User: The target is a PaaI family thioesterase from Oceanidesulfovibrio.

Target sequence: MVSSDYLNALLRGDLHVNRLFAFLGVEVVVLEPEECVLGLVIRPELLQGAGIMPGGIAATLLDEAMAHVVLAGMQNSQSTATVELSVRFLAPVAESEHVTARARPLKRGKRVVTVEAELLKDDGTIAAKGMASFLVT

Starting nanobody, numbered sequentially rather than by an antibody scheme: QVQLVESGGGLVQAGGSLRLSCAASGITSKIYFMGWYRQAPGKERELVAGIFLRNGLTYYADSVKGRFTISRDNAKNTVYLQMNSLKPEDTAVYYCAALRLGTRVKRYWGQGTQVTVSS

Predicted structure:
């Protein structure tokens, strides 16, 4: 369950309310019902053995950006869960690169919210694209 | 649309300190990240320190943790890099960069300032 206190803490930069964001080093750049943007600089701890960001980290950033755009449009008493997530990986991301995961809703149904997101490198390259559906209860 | 001006580089002996400054001007309202990159001869440019301007979250490369501190003055659109306990390995051209959120993310670079650490 997510409260307005949680979302406000993220907007203030208090990452203690989300241990995954704190662990990864995520910045909440935008958190609104129509858009969520998360920023991240890729540290060596986030690299696989070939020296690039693993697809799983890219998928995590996309899923979190999409989930938080859903949360930003929800009432305090509501909860949400990811029902499906699909990701296409388009370009590698290297150490020390800055990326943003930018998510927006495609459709806000009564029980299901469909969301899209893209992972962008700071040179404009689209590193990955994602779509997901979320149940809202 | 954004101009970045670095200052503060120079020659310093090992163990010494320098403070770099980077002032942003132009269309600065949606800059959300600023950072310092460095490039030594024959090496790729690397991010050594960065700061997210909304929440103040910082990043440091392992090679500079505990020695370098990034800070900001949002009123002046300026970031600083305090470099302590400098080593010859820190010798490089240091570049300021800024990321601005518009329709797409756009990265802006400064001209670079030389830091030379003598042994």
């Amino acid at each position: 369950m997510v409260s307005s206190d949680y979302l406000n803490a993220l907007l203030r930069g208090d990452l203690h309310v989300n241990r995954l964001f704190a662990f990864l080093g995520v910045e909440v750049v935008v958190l609104e019902p129509e858009e969520c943007v998360l920023g991240l600089v890729i540290r060596p701890e986030l690299l696989q053995g070939a020296g690039i960001m693993p697809g799983g980290i890219a998928a995590t950033l996309l899923d979190e950006a999409m989930a938080h755009v859903v949360l930003a449009g929800m009432q305090n008493s509501q909860s949400t869960a990811t029902v499906e997530l699909s990701v296409r990986f388009l370009a590698p991301v290297a150490e020390s690169e800055h990326v943003t995961a930018r998510a927006r809703p495609l459709k806000r149904g009564k029980r299901v919210v469909t969301v899209e997101a893209e992972l962008l490198k700071d040179d404009g390259t689209i590193a990955a694209k994602g779509m997901a559906s979320f149940l809202v209860t | 649309q954004v101009q970045l001006v670095e200052s503060g580089g120079g020659l310093v002996q090992a163990g010494g300190s320098l403070r770099l400054s980077c002032a942003a001007s132009g269309i600065t309202s949606k800059i959300y990240f600023m950072g310092w990159y460095r490039q030594a001869p024959g090496k790729e440019r690397e991010l050594v320190a960065g700061i997210f301007l909304r929440n103040g979250l910082t990043y440091y490369a392992d090679s500079v943790k505990g020695r370098f501190t990034i800070s900001r003055d949002n009123a002046k659109n300026t970031v600083y890099l305090q470099m302590n306990s400098l080593k010859p390995e820190d010798t490089a051209v240091y570049y300021c960069a800024a990321l601005r959120l518009g329709t797409r993310v756009k990265r802006y670079w400064g001209q670079g300032t030389q830091v030379t650490v003598s042994s």

Expert: All structures and binding outcomes discussed here are computed, not measured.

User: Would V105A with R107H make the binder better?

Expert: Probably not; the prediction looks worse. These substitutions shrink one CDR3 side chain and remove most of another's positive charge. Neither this candidate nor the starting nanobody docks convincingly, so contacts offer no explanation. The parent sequence stays.

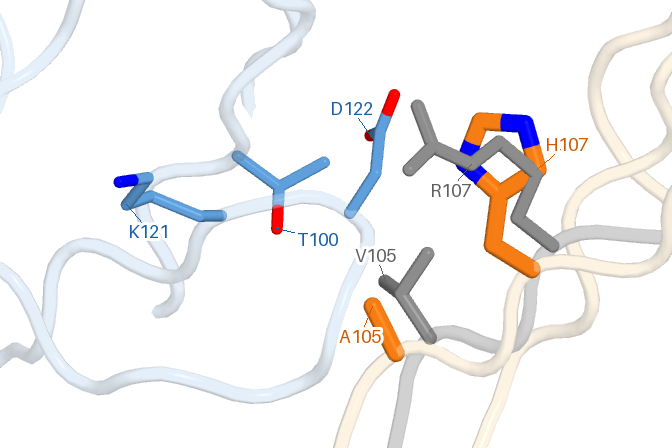
R107H and V105A near target T100, K121 and D122, with old side chains gray, new ones orange and target residues blue. In every panel, a dashed line is a polar contact in that particular model; a bond that most other predictions lack is treated as absent in the text.

User: I'm planning to introduce F33W, F52Y, R104Q and K106Y. What happens to binding?

Expert: Predicted binding increases greatly, and this becomes the parent sequence. A well-defined complex now appears. In CDR1, W33 rests against target V41 and H98. In CDR2, Y52 lies against target E27, G39 and H98 and hydrogen bonds to H98 and the L40 backbone. In CDR3, Q104 only grazes target R102, and Y106 makes no lasting contact. The aromatics at 33 and 52 plausibly suit this exposed strand surface, but the four substitutions share the credit.

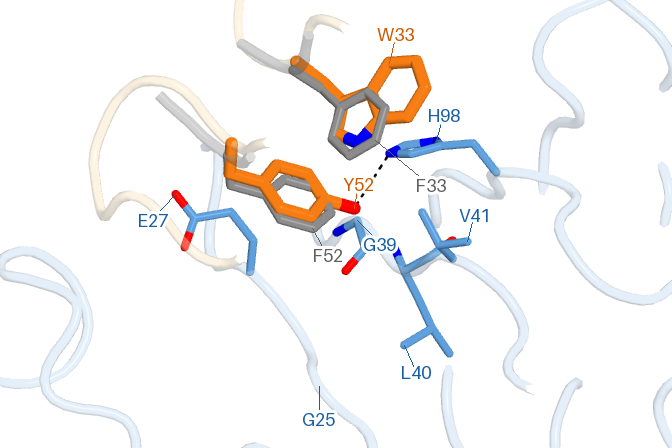
F52Y and F33W with target G25, E27, G39, L40, V41 and H98.

User: Is the binder worse than the parent sequence after N55E, Y59P, L101F and R107D?

Expert: Yes, it is predicted to bind far worse, with no reliable placement, so these are dropped. Binder N55 hydrogen bonds to target E27 and binder R107 forms a salt bridge with target D122, so both new acids could face like charges. Proline removes binder Y59's contact with target V41 and R43 and its hydrogen bond to S96. Phenylalanine may crowd L101's place against target V37 and R102. Any of these could contribute.

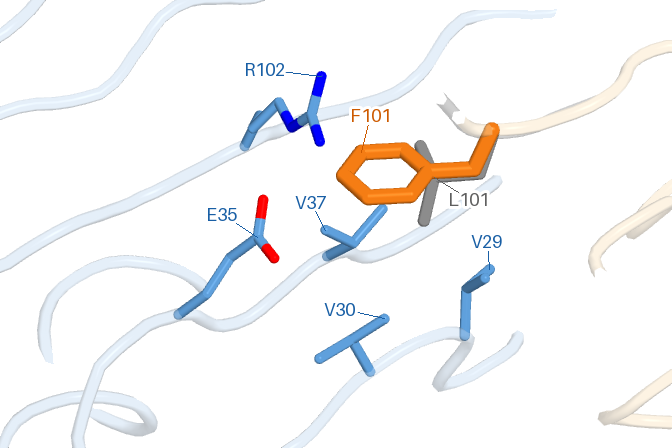
L101F, laid onto the parent's pose, with target V29, V30, E35, V37 and R102.

User: Is the L99S variant predicted to bind the target more strongly?

Expert: No, it appears to bind much more weakly and is set aside. In the parent's CDR3, L99 sits against target H98 and D122; with serine, the model finds no dependable binding mode. A small polar side chain probably cannot replace leucine's nonpolar packing.

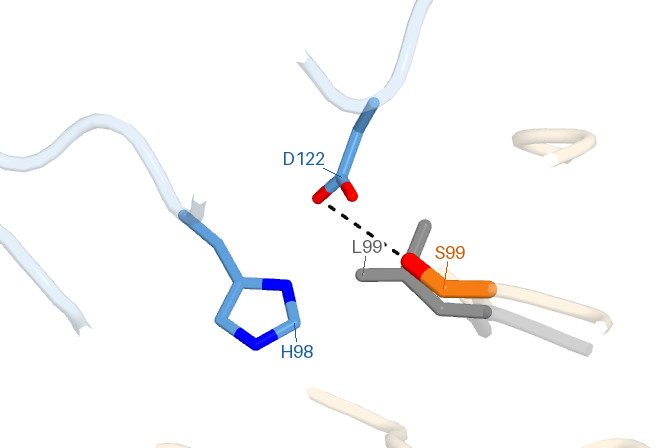
L99S with target H98 and D122.

User: Is the variant with Y52R, N55H, Y59Q and R107E worse at binding than the parent sequence?

Expert: Yes, far worse in the prediction, and it is not kept. The defined complex disappears. The binder gives up the tyrosine rings lying on target G39, H98 and V41, alters its hydrogen-bond partner for target E27, and swaps the salt bridge to target D122 for possible repulsion. The blame cannot be divided.

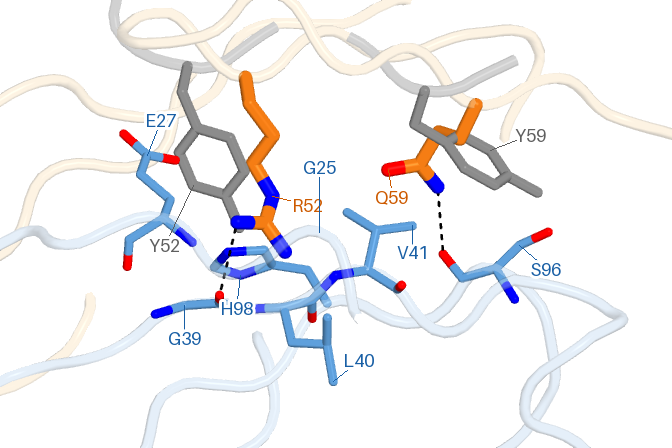
Y52R and Y59Q with target G25, E27, G39, L40, V41, S96 and H98.

User: Would Y52I, L57R, L101S and V105D make the binder better?

Expert: Probably not; it looks far worse and has no credible docking, so the parent sequence stands. Isoleucine lacks Y52's ring and hydroxyl. Three nonpolar binder residues also turn polar or charged: L57 against target G25, L101 against V37 and R102, and V105 against T100 and L120. Lost hydrophobic packing is a plausible cause, though no substitution is isolated.

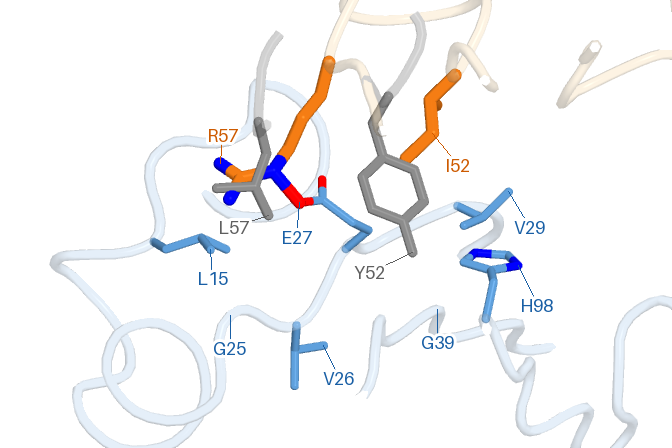
Y52I and L57R with target L15, G25, V26, E27, V29, G39 and H98.

User: I'm planning to introduce G102R in the binder. What happens to binding?

Expert: Predicted binding decreases sharply, so glycine stays. Binder G102 hydrogen bonds through its backbone to the target's own R102, whereas the candidate has no settled position. Glycine may allow a CDR3 turn that residues with side chains adopt poorly.

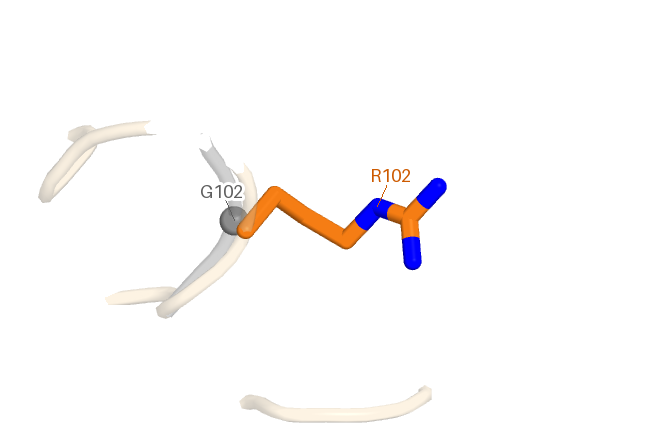
G102R in the binder, with no target residue near enough to be drawn.

User: Is the binder worse than the parent sequence after R107K?

Expert: Yes, it is expected to bind worse, and arginine is retained. Lysine keeps the salt bridge to target D122 but loses arginine's contact with D123. Elsewhere, binder R54 loses its salt bridge to target E27. Preserving the charge is apparently not enough to preserve the surrounding fit.

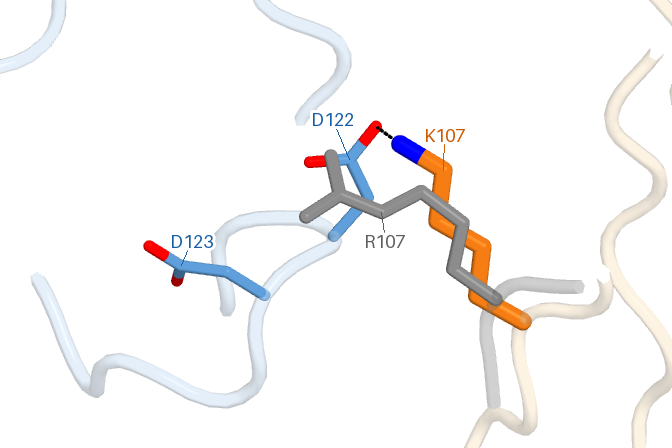
R107K with target D122 and D123.

User: Is the variant with Y52W and V105I predicted to bind the target more strongly?

Expert: No, it appears far weaker, without a trustworthy complex, and is discarded. Tryptophan may be too bulky for binder Y52's site by target G39 and H98, and cannot reproduce its hydroxyl. Isoleucine also enlarges binder V105 against target T100 and L120, so either could be responsible.

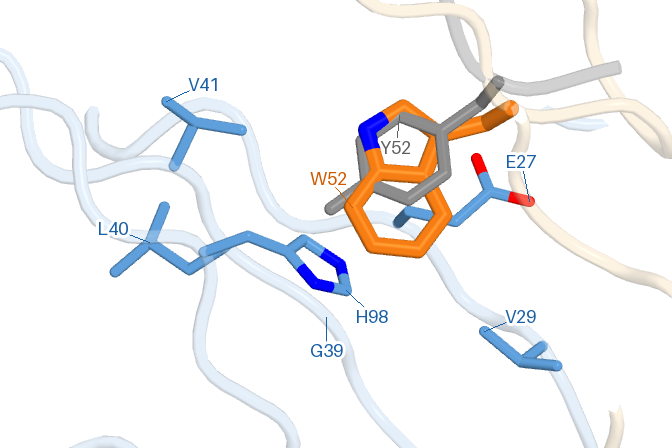
Y52W with target E27, V29, G39, L40, V41 and H98.

User: Is the variant with Y52F and V105I worse at binding than the parent sequence?

Expert: No, their predictions are comparable, and the parent sequence remains. Binder F52 loses tyrosine's hydrogen bonds but still covers target E27, G39 and H98, adding L40 and V41. Binder I105 touches target T100 but not L120. Binder N55 gains a backbone hydrogen bond to target E27, and L57 reaches target L15. Since V105I is tolerated here, tryptophan probably caused the previous loss, and ring fit seems to matter more than the hydroxyl in this setting.

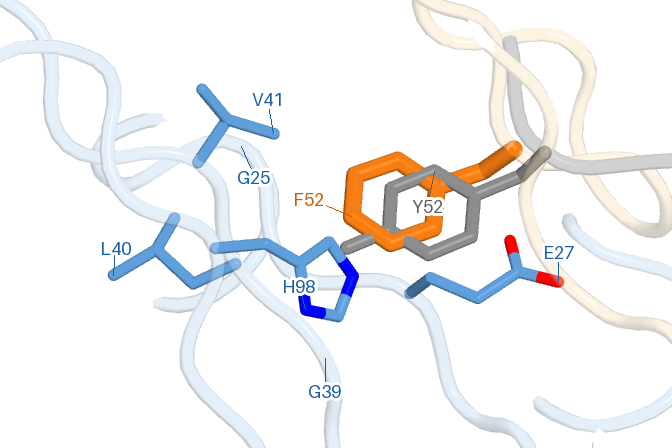
Y52F with target G25, E27, G39, L40, V41 and H98.

User: Would N55S and L101I make the binder better?

Expert: Probably, yes; predicted binding improves, and this is the new parent sequence. Binder S55 keeps asparagine's contacts with target G13 and E27, adding L15 and a backbone hydrogen bond to E27. Binder I101 stays on target V37 and trades R102 for V29, a more hydrophobic setting. Binder Y52 gains packing on target L40 and V41 and a bond to the V41 backbone. These gains may outweigh losing binder Y37's bond to target D122 and R54's salt bridge to target E27.

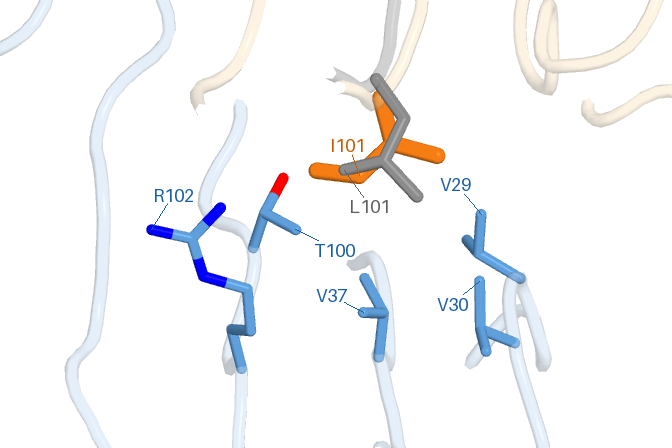
L101I with target V29, V30, V37, T100 and R102.

User: I'm planning to introduce T103P. What happens to binding?

Expert: Modelled binding increases, so the parent sequence takes the proline. Like threonine, it hydrogen bonds through its backbone to target R102. Binder Y37 gains a hydrogen bond to target H98, while binder Y32 loses one to target T100. That exchange does not clearly explain the gain; proline may stiffen CDR3 in a useful shape.

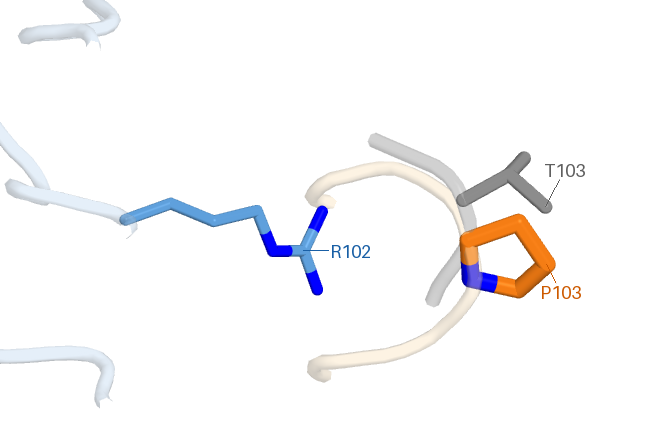
T103P with target R102.

User: Is the binder worse than the parent sequence after Y52F and S55T?

Expert: Yes, it is predicted to bind far worse, and neither is kept. Binder F52 still packs in place but loses the hydrogen bonds to the target's L40 and V41 backbone. Binder T55 keeps serine's bonds to target E27 and adds packing there, while binder Y37 loses its bond to target H98. Y52F was tolerated earlier, so threonine's extra methyl may strain CDR2, or the hydroxyl at 52 may matter more in this parent.

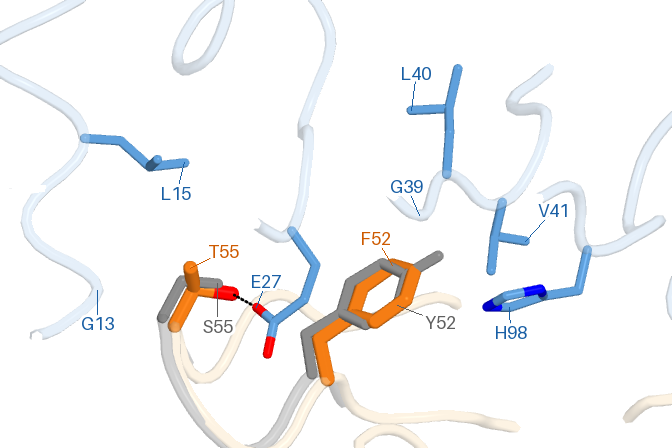
Y52F and S55T with target G13, L15, E27, G39, L40, V41 and H98.

User: Is the variant with L99Y and G102A predicted to bind the target more strongly?

Expert: No, it appears much weaker and no longer docks reliably, so the parent sequence holds. Tyrosine may overfill binder L99's space by target H98 and D122, and alanine may disturb the turn that bonds to target R102. Both positions also suffered from single substitutions, so either could account for this.

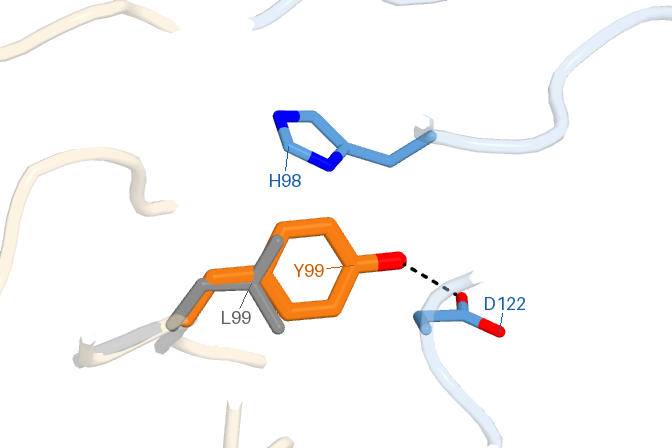
L99Y with target H98 and D122.

User: Is the variant with L57R and R107S worse at binding than the parent sequence?

Expert: No, it's predicted to be better, and both carry forward. Binder L57 packs against target L15, G25 and V26; arginine instead hydrogen bonds to the G25 and V26 backbone and forms a salt bridge with E27. Binder S107 replaces the salt bridge to target D122 with a bond to its backbone. Binder Y32 regains its bond to target T100, and Y37 switches from target H98 to D122. Arginine seems well matched to this acid and its neighboring carbonyls, suggesting that its earlier companions caused that candidate's decline, though neither substitution is tested alone.

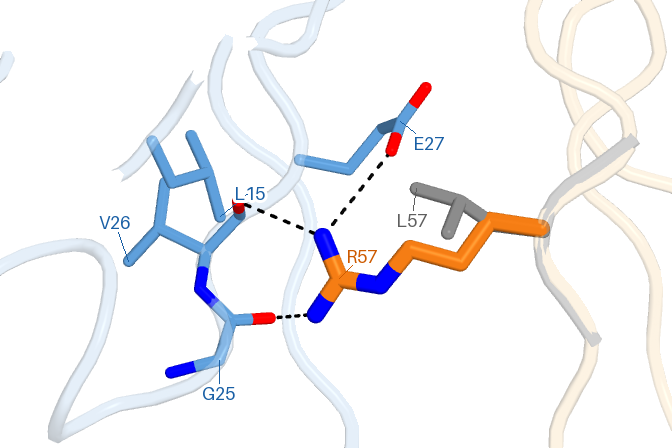
L57R, with the old binder laid onto the new pose, beside target L15, G25, V26 and E27.

User: Would S107D make the binder better?

Expert: Probably not; it looks far worse, and serine stays. Binder S107 bonds to the backbone of target D122, but with aspartate no convincing complex forms. Repulsion from target D122 and D123 is the likely reason, consistent with both earlier candidates carrying an acid here.

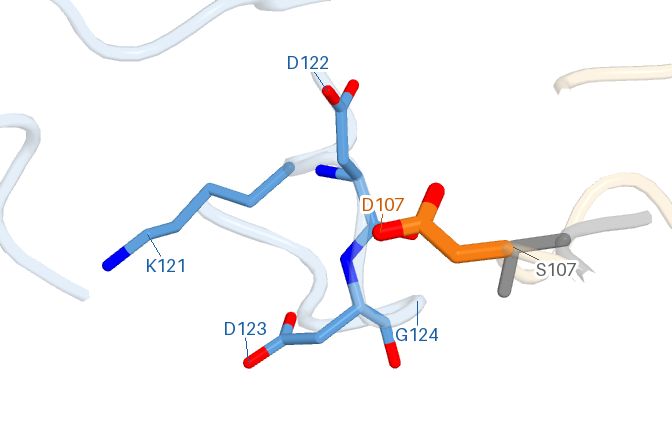
S107D, laid onto the parent's pose, with target K121, D122, D123 and G124.

User: Which design is best overall, and what does this target want?

Expert: The candidate that adds L57R and R107S is best, with a confidently modelled interface and far better predicted binding than the start.

Its sequence is: QVQLVESGGGLVQAGGSLRLSCAASGITSKIYWMGWYRQAPGKERELVAGIYLRSGRTYYADSVKGRFTISRDNAKNTVYLQMNSLKPEDTAVYYCAALRIGPQVYSYWGQGTQVTVSS

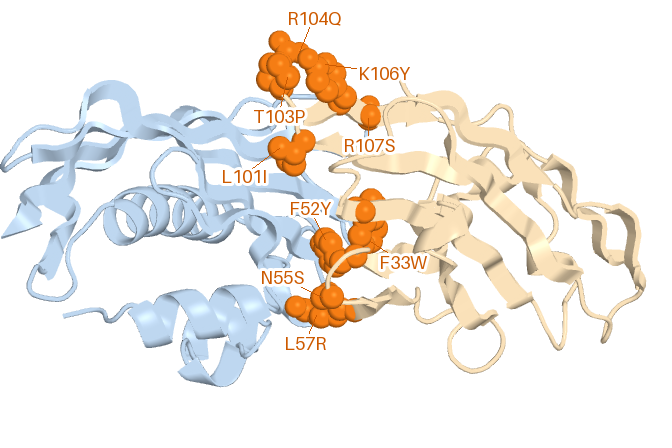
The final complex, with the target pale blue, the binder pale orange and side chains differing from the start as orange spheres.

The predictions favor aromatic cover over the target's strands: binder W33 on V41 and H98, Y59 on V41 and S96, and Y52 by G39, L40 and H98. Around target E27, they favor hydrogen-bond donors, a small serine at binder 55 and arginine at 57.

In CDR3, they favor medium-sized aliphatic side chains: L99 by target D122, I101 on V37 and V105 on L120. Binder G102, P103 and Q104 engage target R102 through their backbone, and serine or arginine at 107 meets target D122.

They argue most clearly against an acid at binder 107, serine at 99, arginine at 102 and tryptophan at 52. More tentatively, they disfavor nonaromatic residues at 52 and 59 and polar ones at 101 and 105.